Engineer: How does the starting antibody Fv sit on this CASTOR ACT domain-containing protein from Gammaproteobacteria?

Target: MSKQTLQLHSTEFTIHSLDAVHNWLALEVVGPLGFSLTGIMANISGVLAKANISIFAISTYDTDYVLVKKQAINDAIKSLKKDGYNVIGDSL

Starting design: VH: QVQLVQSGAEVKKPGESVKVSCKASGYNFRSYYIHWVRQAPGQGLEWMGWILAYNDDTQYNEKFKGRVTITADKSTSTAYMELSSLRSEDTAVYYCARSTPRIHYWGQGTTVTVSS VL: DIQMTQSPSSLSASVGDRVTITCKASQNVDDSVAWYQQKPGKAPKLLISSASRLRSGVPSRFSGSGSGTDFTLTISSLQPEDFATYFCQQDFSYPLTFGQGTKVEIK

Modelled complex:
Amino acid sequence: MSKQTLQLHSTEFTIHSLDAVHNWLALEVVGPLGFSLTGIMANISGVLAKANISIFAISTYDTDYVLVKKQAINDAIKSLKKDGYNVIGDSL
Amino acid sequence: QVQLVQSGAEVKKPGESVKVSCKASGYNFRSYYIHWVRQAPGQGLEWMGWILAYNDDTQYNEKFKGRVTITADKSTSTAYMELSSLRSEDTAVYYCARSTPRIHYWGQGTTVTVSS
Amino acid sequence: DIQMTQSPSSLSASVGDRVTITCKASQNVDDSVAWYQQKPGKAPKLLISSASRLRSGVPSRFSGSGSGTDFTLTISSLQPEDFATYFCQQDFSYPLTFGQGTKVEIK
């Protein structure tokens, strides 16, 4: 079964709440749909959890993003590709 | 700004083929899906398929499989849809559209008229 | 294929009226429904995704609800610019399918 395509963005993000957490990279769920988006996000989160990779998930008006610490991004990409996801981006 | 500009109207005879172009700008063309959707006069919308230009992966509606070919030219940021063995019921407005991941950005439409 | 059935097929209403359009899926589609507005001679415009997520730039008088098989688009106070045809669309499974449309006419 084909899995979704994730677009890695090169922009680094800082998450602000009580403290700032720096150096996050975003994986955008680009599609394709024809599957439940909730189910897609659950599976992505599960793959990364099994790899002991911390994530921060954000839902927007358009799509969902999974943020991963910059230092873990290569391991995250490897785990996602192993589970059949297509990960694309200029820095790859 | 994301923009999709399609080729002009076509008049065809049954049995011929048509190839509609869709030039994209304002985003990284190869990173997002382009869909083709048609609308017959006075009717609803019908999804035909998509392409991801990154790897030329495609998905087709089985209704059109065998007659439709969707391609992309990364060097010109242009997607194409070719429909072969045209019939009068293929008369419609053909749209290209980009998704993220839902279909959101649409071209202006290309009218294809198939008449004897 | 999942069929999306809209009702009514057309309606007439006055400016200021509350308008409700329904969409019924032939099987469960979770919340994987979008709503589009289409004016004559124009491409469709995405209003709502995931059943209820209002798109940026869409007036707040538009809202969506539902899950499973029954979905509703509501215009709380109809404006003259809302004269259009409205389509629901599912992206739960292939092929992606659209409702047949609901034409909204201003009295």

Analyst: Numbering sequentially along each chain, heavy-chain CDR1 and CDR2 lie against the target's strands, with Tyr33 hydrogen-bonding to target Thr5 and packing against Val30, Gly31 and Pro32. Both CDR3 loops meet target Leu33, while light-chain CDR2 reaches the target's Thr60–Asp64 turn. All structures and mutation effects here are inferred from computational predictions rather than measured.

Engineer: What does heavy-chain Arg102→Tyr / light-chain Ser93→Val do?

Analyst: Predicted affinity holds about level, so the start remains the best design so far. Tyr102 keeps arginine's contact with target Leu33 and adds Leu37, while position 93 only grazes target Gly34 either way. Light-chain Asp91 loses a backbone hydrogen bond to target Phe35, perhaps offsetting the added packing.

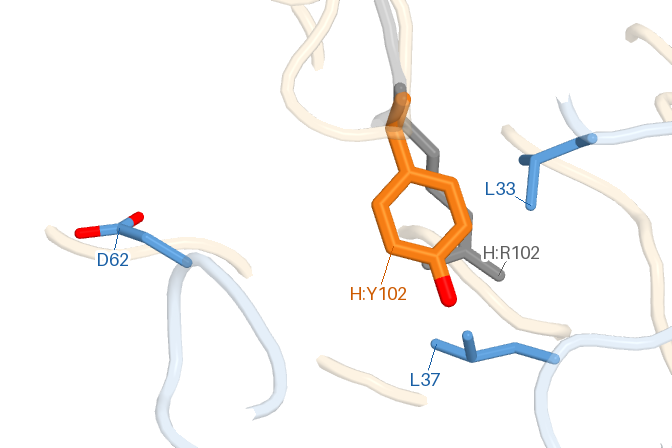
Heavy-chain Arg102→Tyr, old side chain gray and new orange, with target Leu33, Leu37 and Asp62 in blue. The close-ups each come from a single predicted structure, whose polar contacts are dashed; the description keeps to bonds found in a majority of the models.

Engineer: And heavy-chain Tyr33→Leu / light-chain Ser32→Arg / Asp91→Asn?

Analyst: The modelled interface deteriorates sharply, leaving no reliable pose. Leucine lacks the hydroxyl and flat ring that Tyr33 sets against target Thr5 and Val30–Pro32. That is a plausible cause, but both light-chain mutations also border the target's Leu33–Ser36 loop.

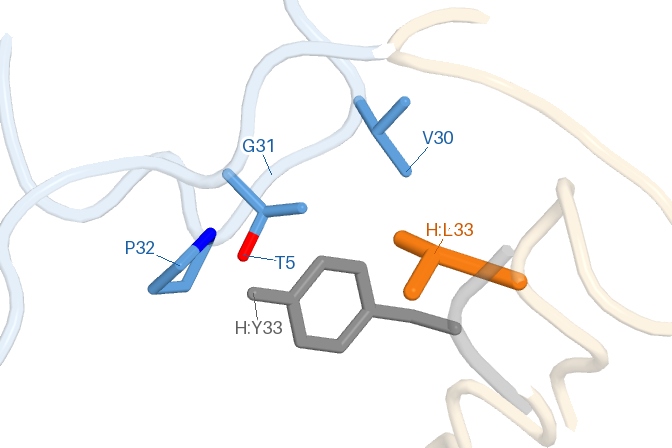
Heavy-chain Tyr33→Leu beside target Thr5, Val30, Gly31 and Pro32.

Engineer: What about heavy-chain Tyr33→Gln / light-chain Arg55→Pro / Asp91→Ser?

Analyst: Predicted affinity falls, and the binder's placement is again uncertain. Glutamine can hydrogen-bond but has no ring for packing, and proline cannot reproduce Arg55's salt bridge to target Asp62. Either loss could matter, as could shortening Asp91 beside target Leu33.

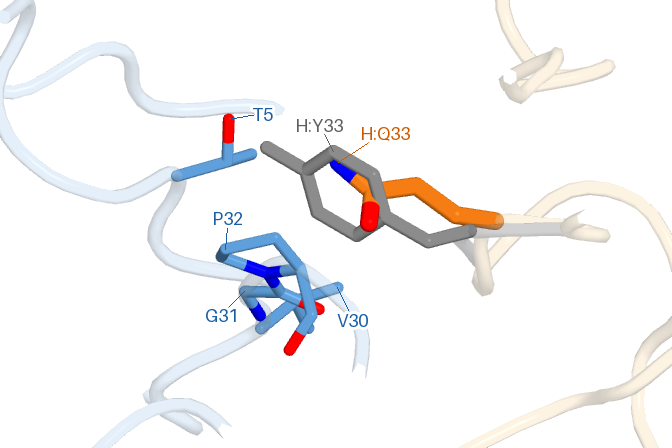
Heavy-chain Tyr33→Gln beside target Thr5, Val30, Gly31 and Pro32.

Engineer: How does heavy-chain Pro101→Phe / light-chain Asp91→Leu fare?

Analyst: The modelled interface is essentially unchanged in quality, so neither is kept. Phe101 extends from target Leu33 into a hydrophobic patch including Val29, Leu37 and Ile40, but light-chain Arg53 loses its bonds to target Thr60 and Asp64. Leu91 preserves both hydrogen bonds to target Gly34 and Phe35, which need only its backbone.

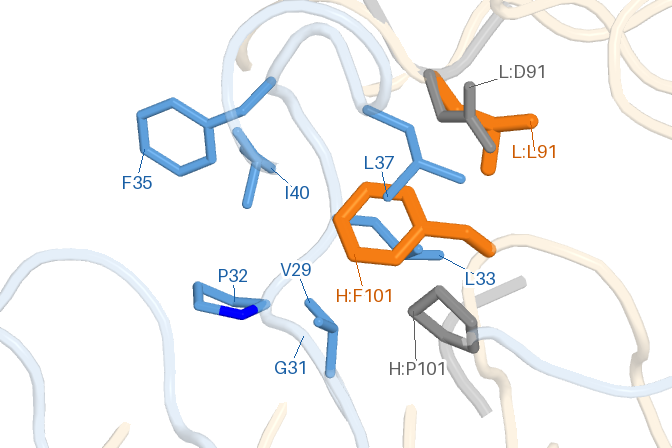
Heavy-chain Pro101→Phe / light-chain Asp91→Leu with target Val29, Leu33, Phe35, Leu37 and Ile40.

Engineer: Suppose the light chain takes Ser32→Tyr / Phe92→Gln?

Analyst: Predicted affinity barely moves, and the start stays. Tyr32 reaches target Leu37, and position 92 shifts its backbone bonding from target Phe35 to Ser36 and Leu37. With light-chain Asp91's bond to Phe35 also gone, this looks like an even exchange.

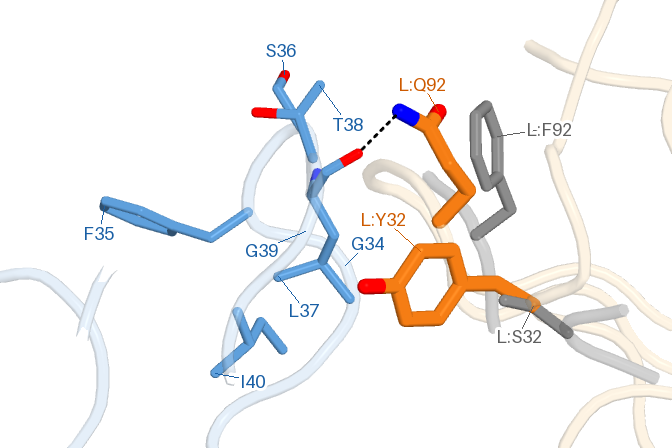
Light-chain Ser32→Tyr / Phe92→Gln along target Gly34–Ile40.

Engineer: What happens with heavy-chain Tyr33→Arg / Arg102→Tyr?

Analyst: Predicted affinity falls steeply, with no dependable pose. Tyr102 is tolerated in an earlier variant, so suspicion rests on position 33, where a flexible, charged chain probably suits target Val30–Pro32 less than a ring does.

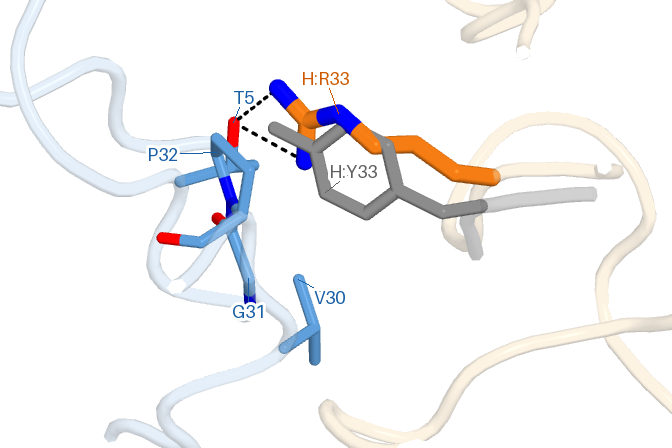
Heavy-chain Tyr33→Arg beside target Thr5, Val30, Gly31 and Pro32.

Engineer: And heavy-chain Trp50→Leu / Arg102→Leu / light-chain Phe92→Val?

Analyst: The modelled interface deteriorates. Leu102 still meets target Leu33, but the smaller Leu50 loses target Pro32, and Val92 gives up the Phe35 backbone bond and Ser36 packing. Light-chain Arg53's salt bridge to target Asp64 also disappears, so the cost may be shared.

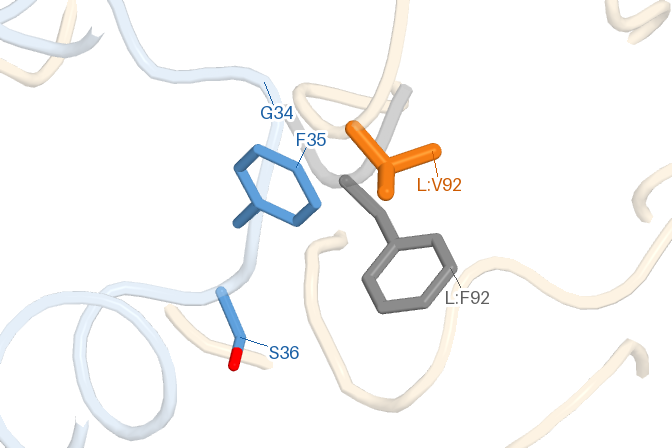
Light-chain Phe92→Val near target Gly34, Phe35 and Ser36.

Engineer: What comes of heavy-chain Leu52→Phe / light-chain Tyr94→Phe?

Analyst: The modelled interface improves, making this the best design so far. Phe52 keeps leucine's contact with target Thr5. Phe94 loses the hydrogen bond to target Leu33's backbone but packs along all of Pro32–Phe35, a largely nonpolar stretch that may favor a plain ring. Heavy-chain Tyr32 also gains a hydrogen bond to target Gln7. Neither mutation can be credited alone.

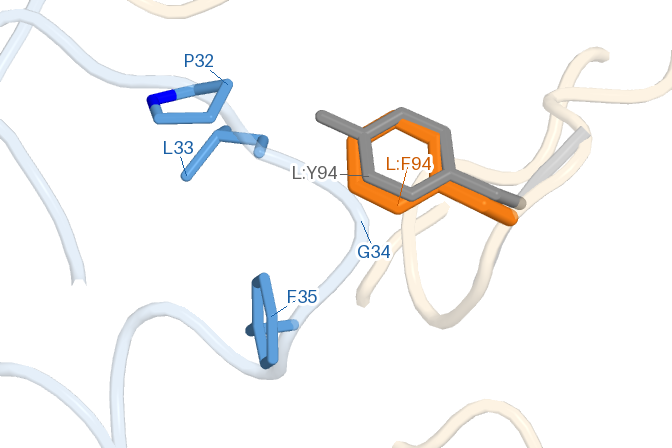
Light-chain Tyr94→Phe against target Pro32, Leu33, Gly34 and Phe35.

Engineer: On that design, what does heavy-chain Pro101→Met / light-chain Phe92→Val do?

Analyst: Predicted affinity falls. Met101 spreads over the patch around target Val29, Leu37 and Ile40, yet Val92 loses the Phe35 backbone bond, and hydrogen bonds vanish from heavy-chain Tyr33 to target Thr5 and light-chain Asp30 to target Ser36. The extra packing apparently cannot compensate.

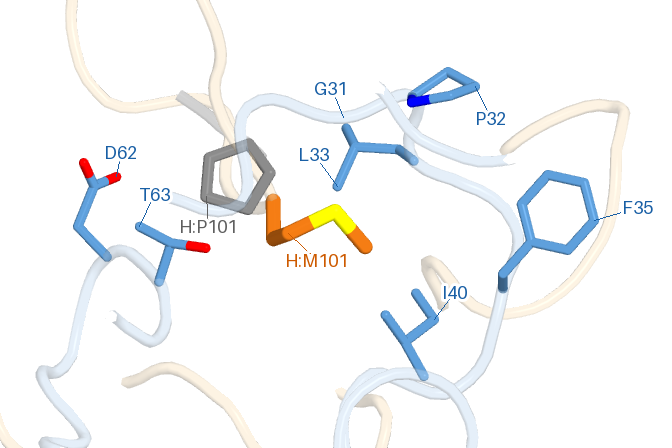
Heavy-chain Pro101→Met among target Gly31, Pro32, Leu33, Ile40 and Thr63.

Engineer: And light-chain Arg53→Tyr / Phe92→Tyr / Phe94→Tyr?

Analyst: Here the modelled interface deteriorates. Tyr53 trades the salt bridge with target Asp64 for packing and hydrogen bonds at Thr60 and Tyr61. Tyr92 stops packing against target Ser36. Tyr94 regains its bond to target Leu33 but loses Pro32 and Phe35, consistent with a nonpolar preference there, without proving it.

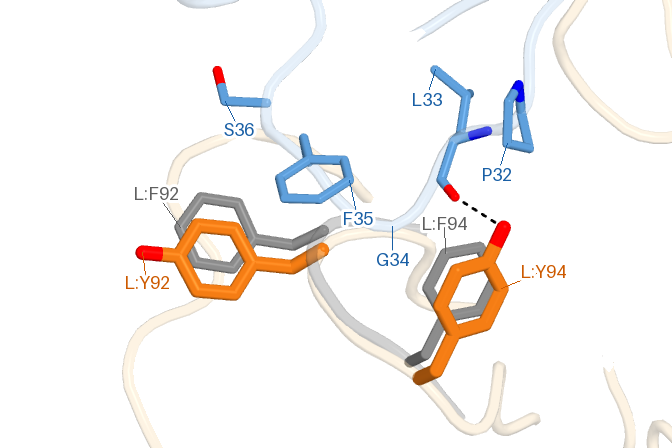
Light-chain Phe92→Tyr / Phe94→Tyr along target Pro32–Ser36.

Engineer: How about heavy-chain Ser99→Met / Thr100→Met / Ile103→Asp?

Analyst: Predicted affinity rises, and all three carry forward into the best design so far. Met99, like serine, only brushes target Val30. Met100 packs against target Asp62 and Thr63, which threonine hardly reaches, and Asp103 meets Tyr61 and Asp62, where isoleucine has no lasting contact. Heavy-chain Arg102 leaves target Leu33 and bonds to Thr60's backbone. CDR3 seems to settle against this turn, since charge alone would not favor neighboring aspartates.

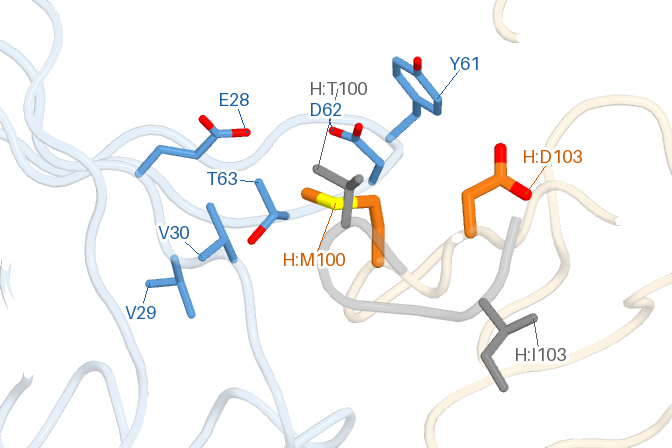
Heavy-chain Thr100→Met / Ile103→Asp with target Glu28–Val30 and Tyr61–Thr63.

Engineer: From there, what about heavy-chain Tyr54→Met / Met100→His / light-chain Asp91→Gln?

Analyst: A large fall in predicted affinity follows, and no pose is trustworthy. Met54 lacks the ring and hydroxyl of a tyrosine that packs against target Ile88 and bonds to Gly89's backbone. Histidine may fit target Asp62 and Thr63 less readily than flexible methionine. Asp91 makes only glancing contact beforehand, though its mutation could still contribute.

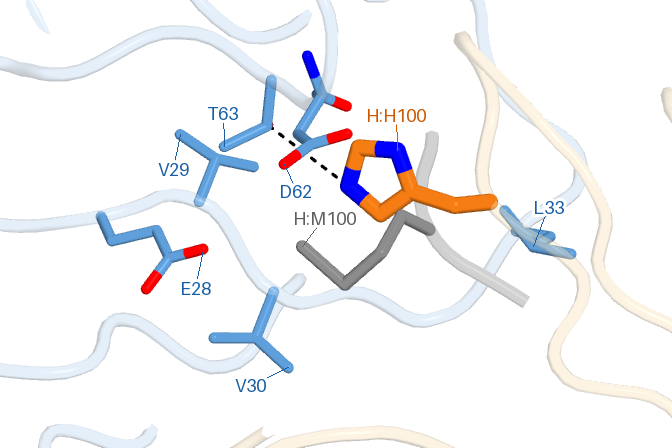
Heavy-chain Met100→His near target Glu28, Val30, Asp62 and Thr63.

Engineer: What does heavy-chain Trp50→Ile / light-chain Phe94→Met give?

Analyst: The modelled interface improves, and this becomes the best design so far. Ile50 largely withdraws from target Pro32, while Met94 keeps that contact and exchanges Leu33 packing for packing and a backbone bond at Gly34. Light-chain Asp31 gains a hydrogen bond to target Thr38. Slimmer side chains may let the target loop seat better, although Leu50 belongs to a weaker variant, so shrinking position 50 guarantees nothing.

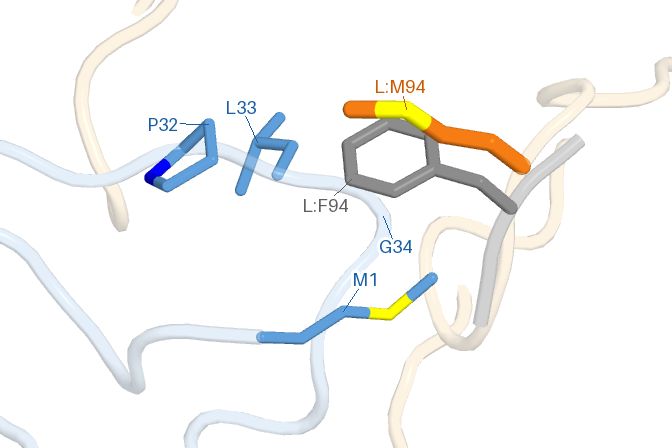
Light-chain Phe94→Met beside target Pro32, Leu33 and Gly34.

Engineer: And heavy-chain Met100→Arg / light-chain Phe92→Ile on top of that?

Analyst: Predicted affinity falls sharply. Arg100 forms salt bridges with target Glu28 and Asp62 but loses Thr63, while Ile92 keeps target Ser36 and adds a Phe35 backbone bond. Elsewhere, heavy-chain Arg30, Tyr54 and Asp103 lose interactions with target Asp90, Gly89 and Tyr61, respectively. Arginine might displace the heavy chain, but the contacts do not clearly explain so large a drop.

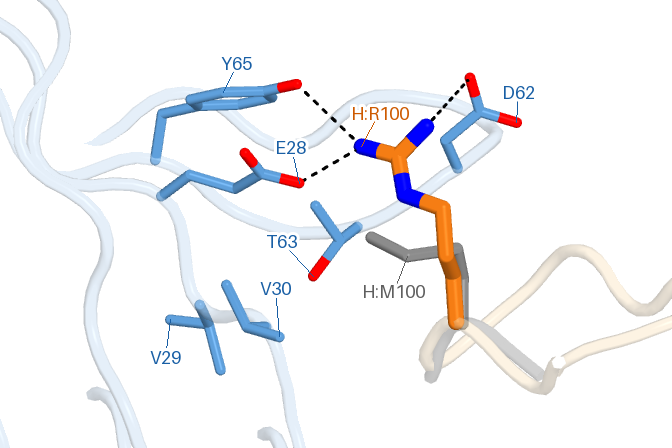
Heavy-chain Met100→Arg among target Glu28, Asp62, Thr63 and Tyr65.

Engineer: What about heavy-chain Arg30→Thr / Tyr32→Phe / light-chain Ser93→Phe?

Analyst: The modelled interface deteriorates severely, with no credible placement. Threonine cannot make Arg30's salt bridge to target Asp90, and Phe32 lacks the hydroxyl for bonding to target Gln7 and Glu28. Those losses are likely contributors, though Phe93 also adds bulk near target Gly34.

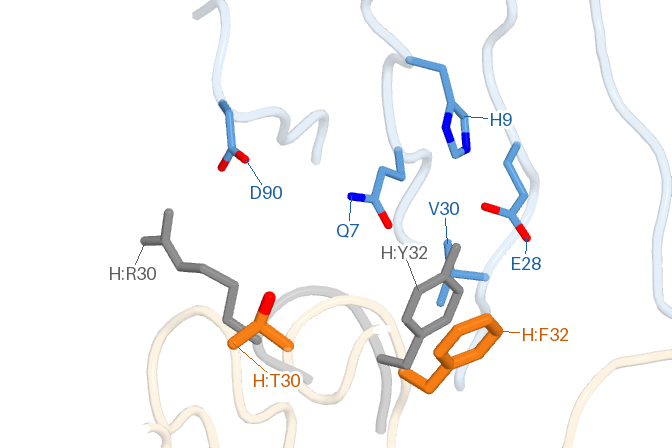
Heavy-chain Arg30→Thr / Tyr32→Phe with target Gln7, Glu28, Val30 and Asp90.

Engineer: Which design is best overall?

Analyst: It carries heavy-chain Trp50→Ile / Leu52→Phe / Ser99→Met / Thr100→Met / Ile103→Asp / light-chain Tyr94→Met. Its predicted affinity is far above the start's, with moderate confidence in the modelled interface.

Final design: VH: QVQLVQSGAEVKKPGESVKVSCKASGYNFRSYYIHWVRQAPGQGLEWMGIIFAYNDDTQYNEKFKGRVTITADKSTSTAYMELSSLRSEDTAVYYCARMMPRDHYWGQGTTVTVSS VL: DIQMTQSPSSLSASVGDRVTITCKASQNVDDSVAWYQQKPGKAPKLLISSASRLRSGVPSRFSGSGSGTDFTLTISSLQPEDFATYFCQQDFSMPLTFGQGTKVEIK

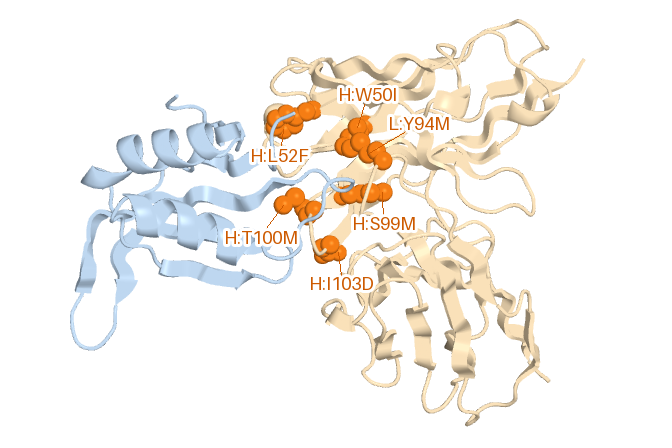
The final complex, target pale blue and binder pale orange, with side chains that differ from the start as orange spheres.

Engineer: So what does this target want from a binder?

Analyst: Along its strands and tail, the predictions favor heavy-chain aromatics: Tyr32 bonding to target Gln7 and Glu28, Tyr33 covering Thr5 and Val30–Pro32, and Phe52 and Tyr54 against Ile88, with Arg30 pairing with target Asp90. At the target's Thr60–Asp64 turn, they favor flexible, uncharged heavy-chain Met100, flanked by Arg102's salt bridge and Asp103's packing. The target's Pro32–Ser36 loop suits light-chain backbone hydrogen bonds, Phe92 and a nonpolar residue at 94.

They disfavor variants that replace heavy-chain Tyr33, strip the heavy-chain CDR1 polar contacts, put arginine or histidine at heavy-chain 100, or put valine or isoleucine at light-chain 92. Enlarging heavy-chain Pro101 adds contacts without a predicted gain. Since every variant combines mutations, each single-position preference remains an inference.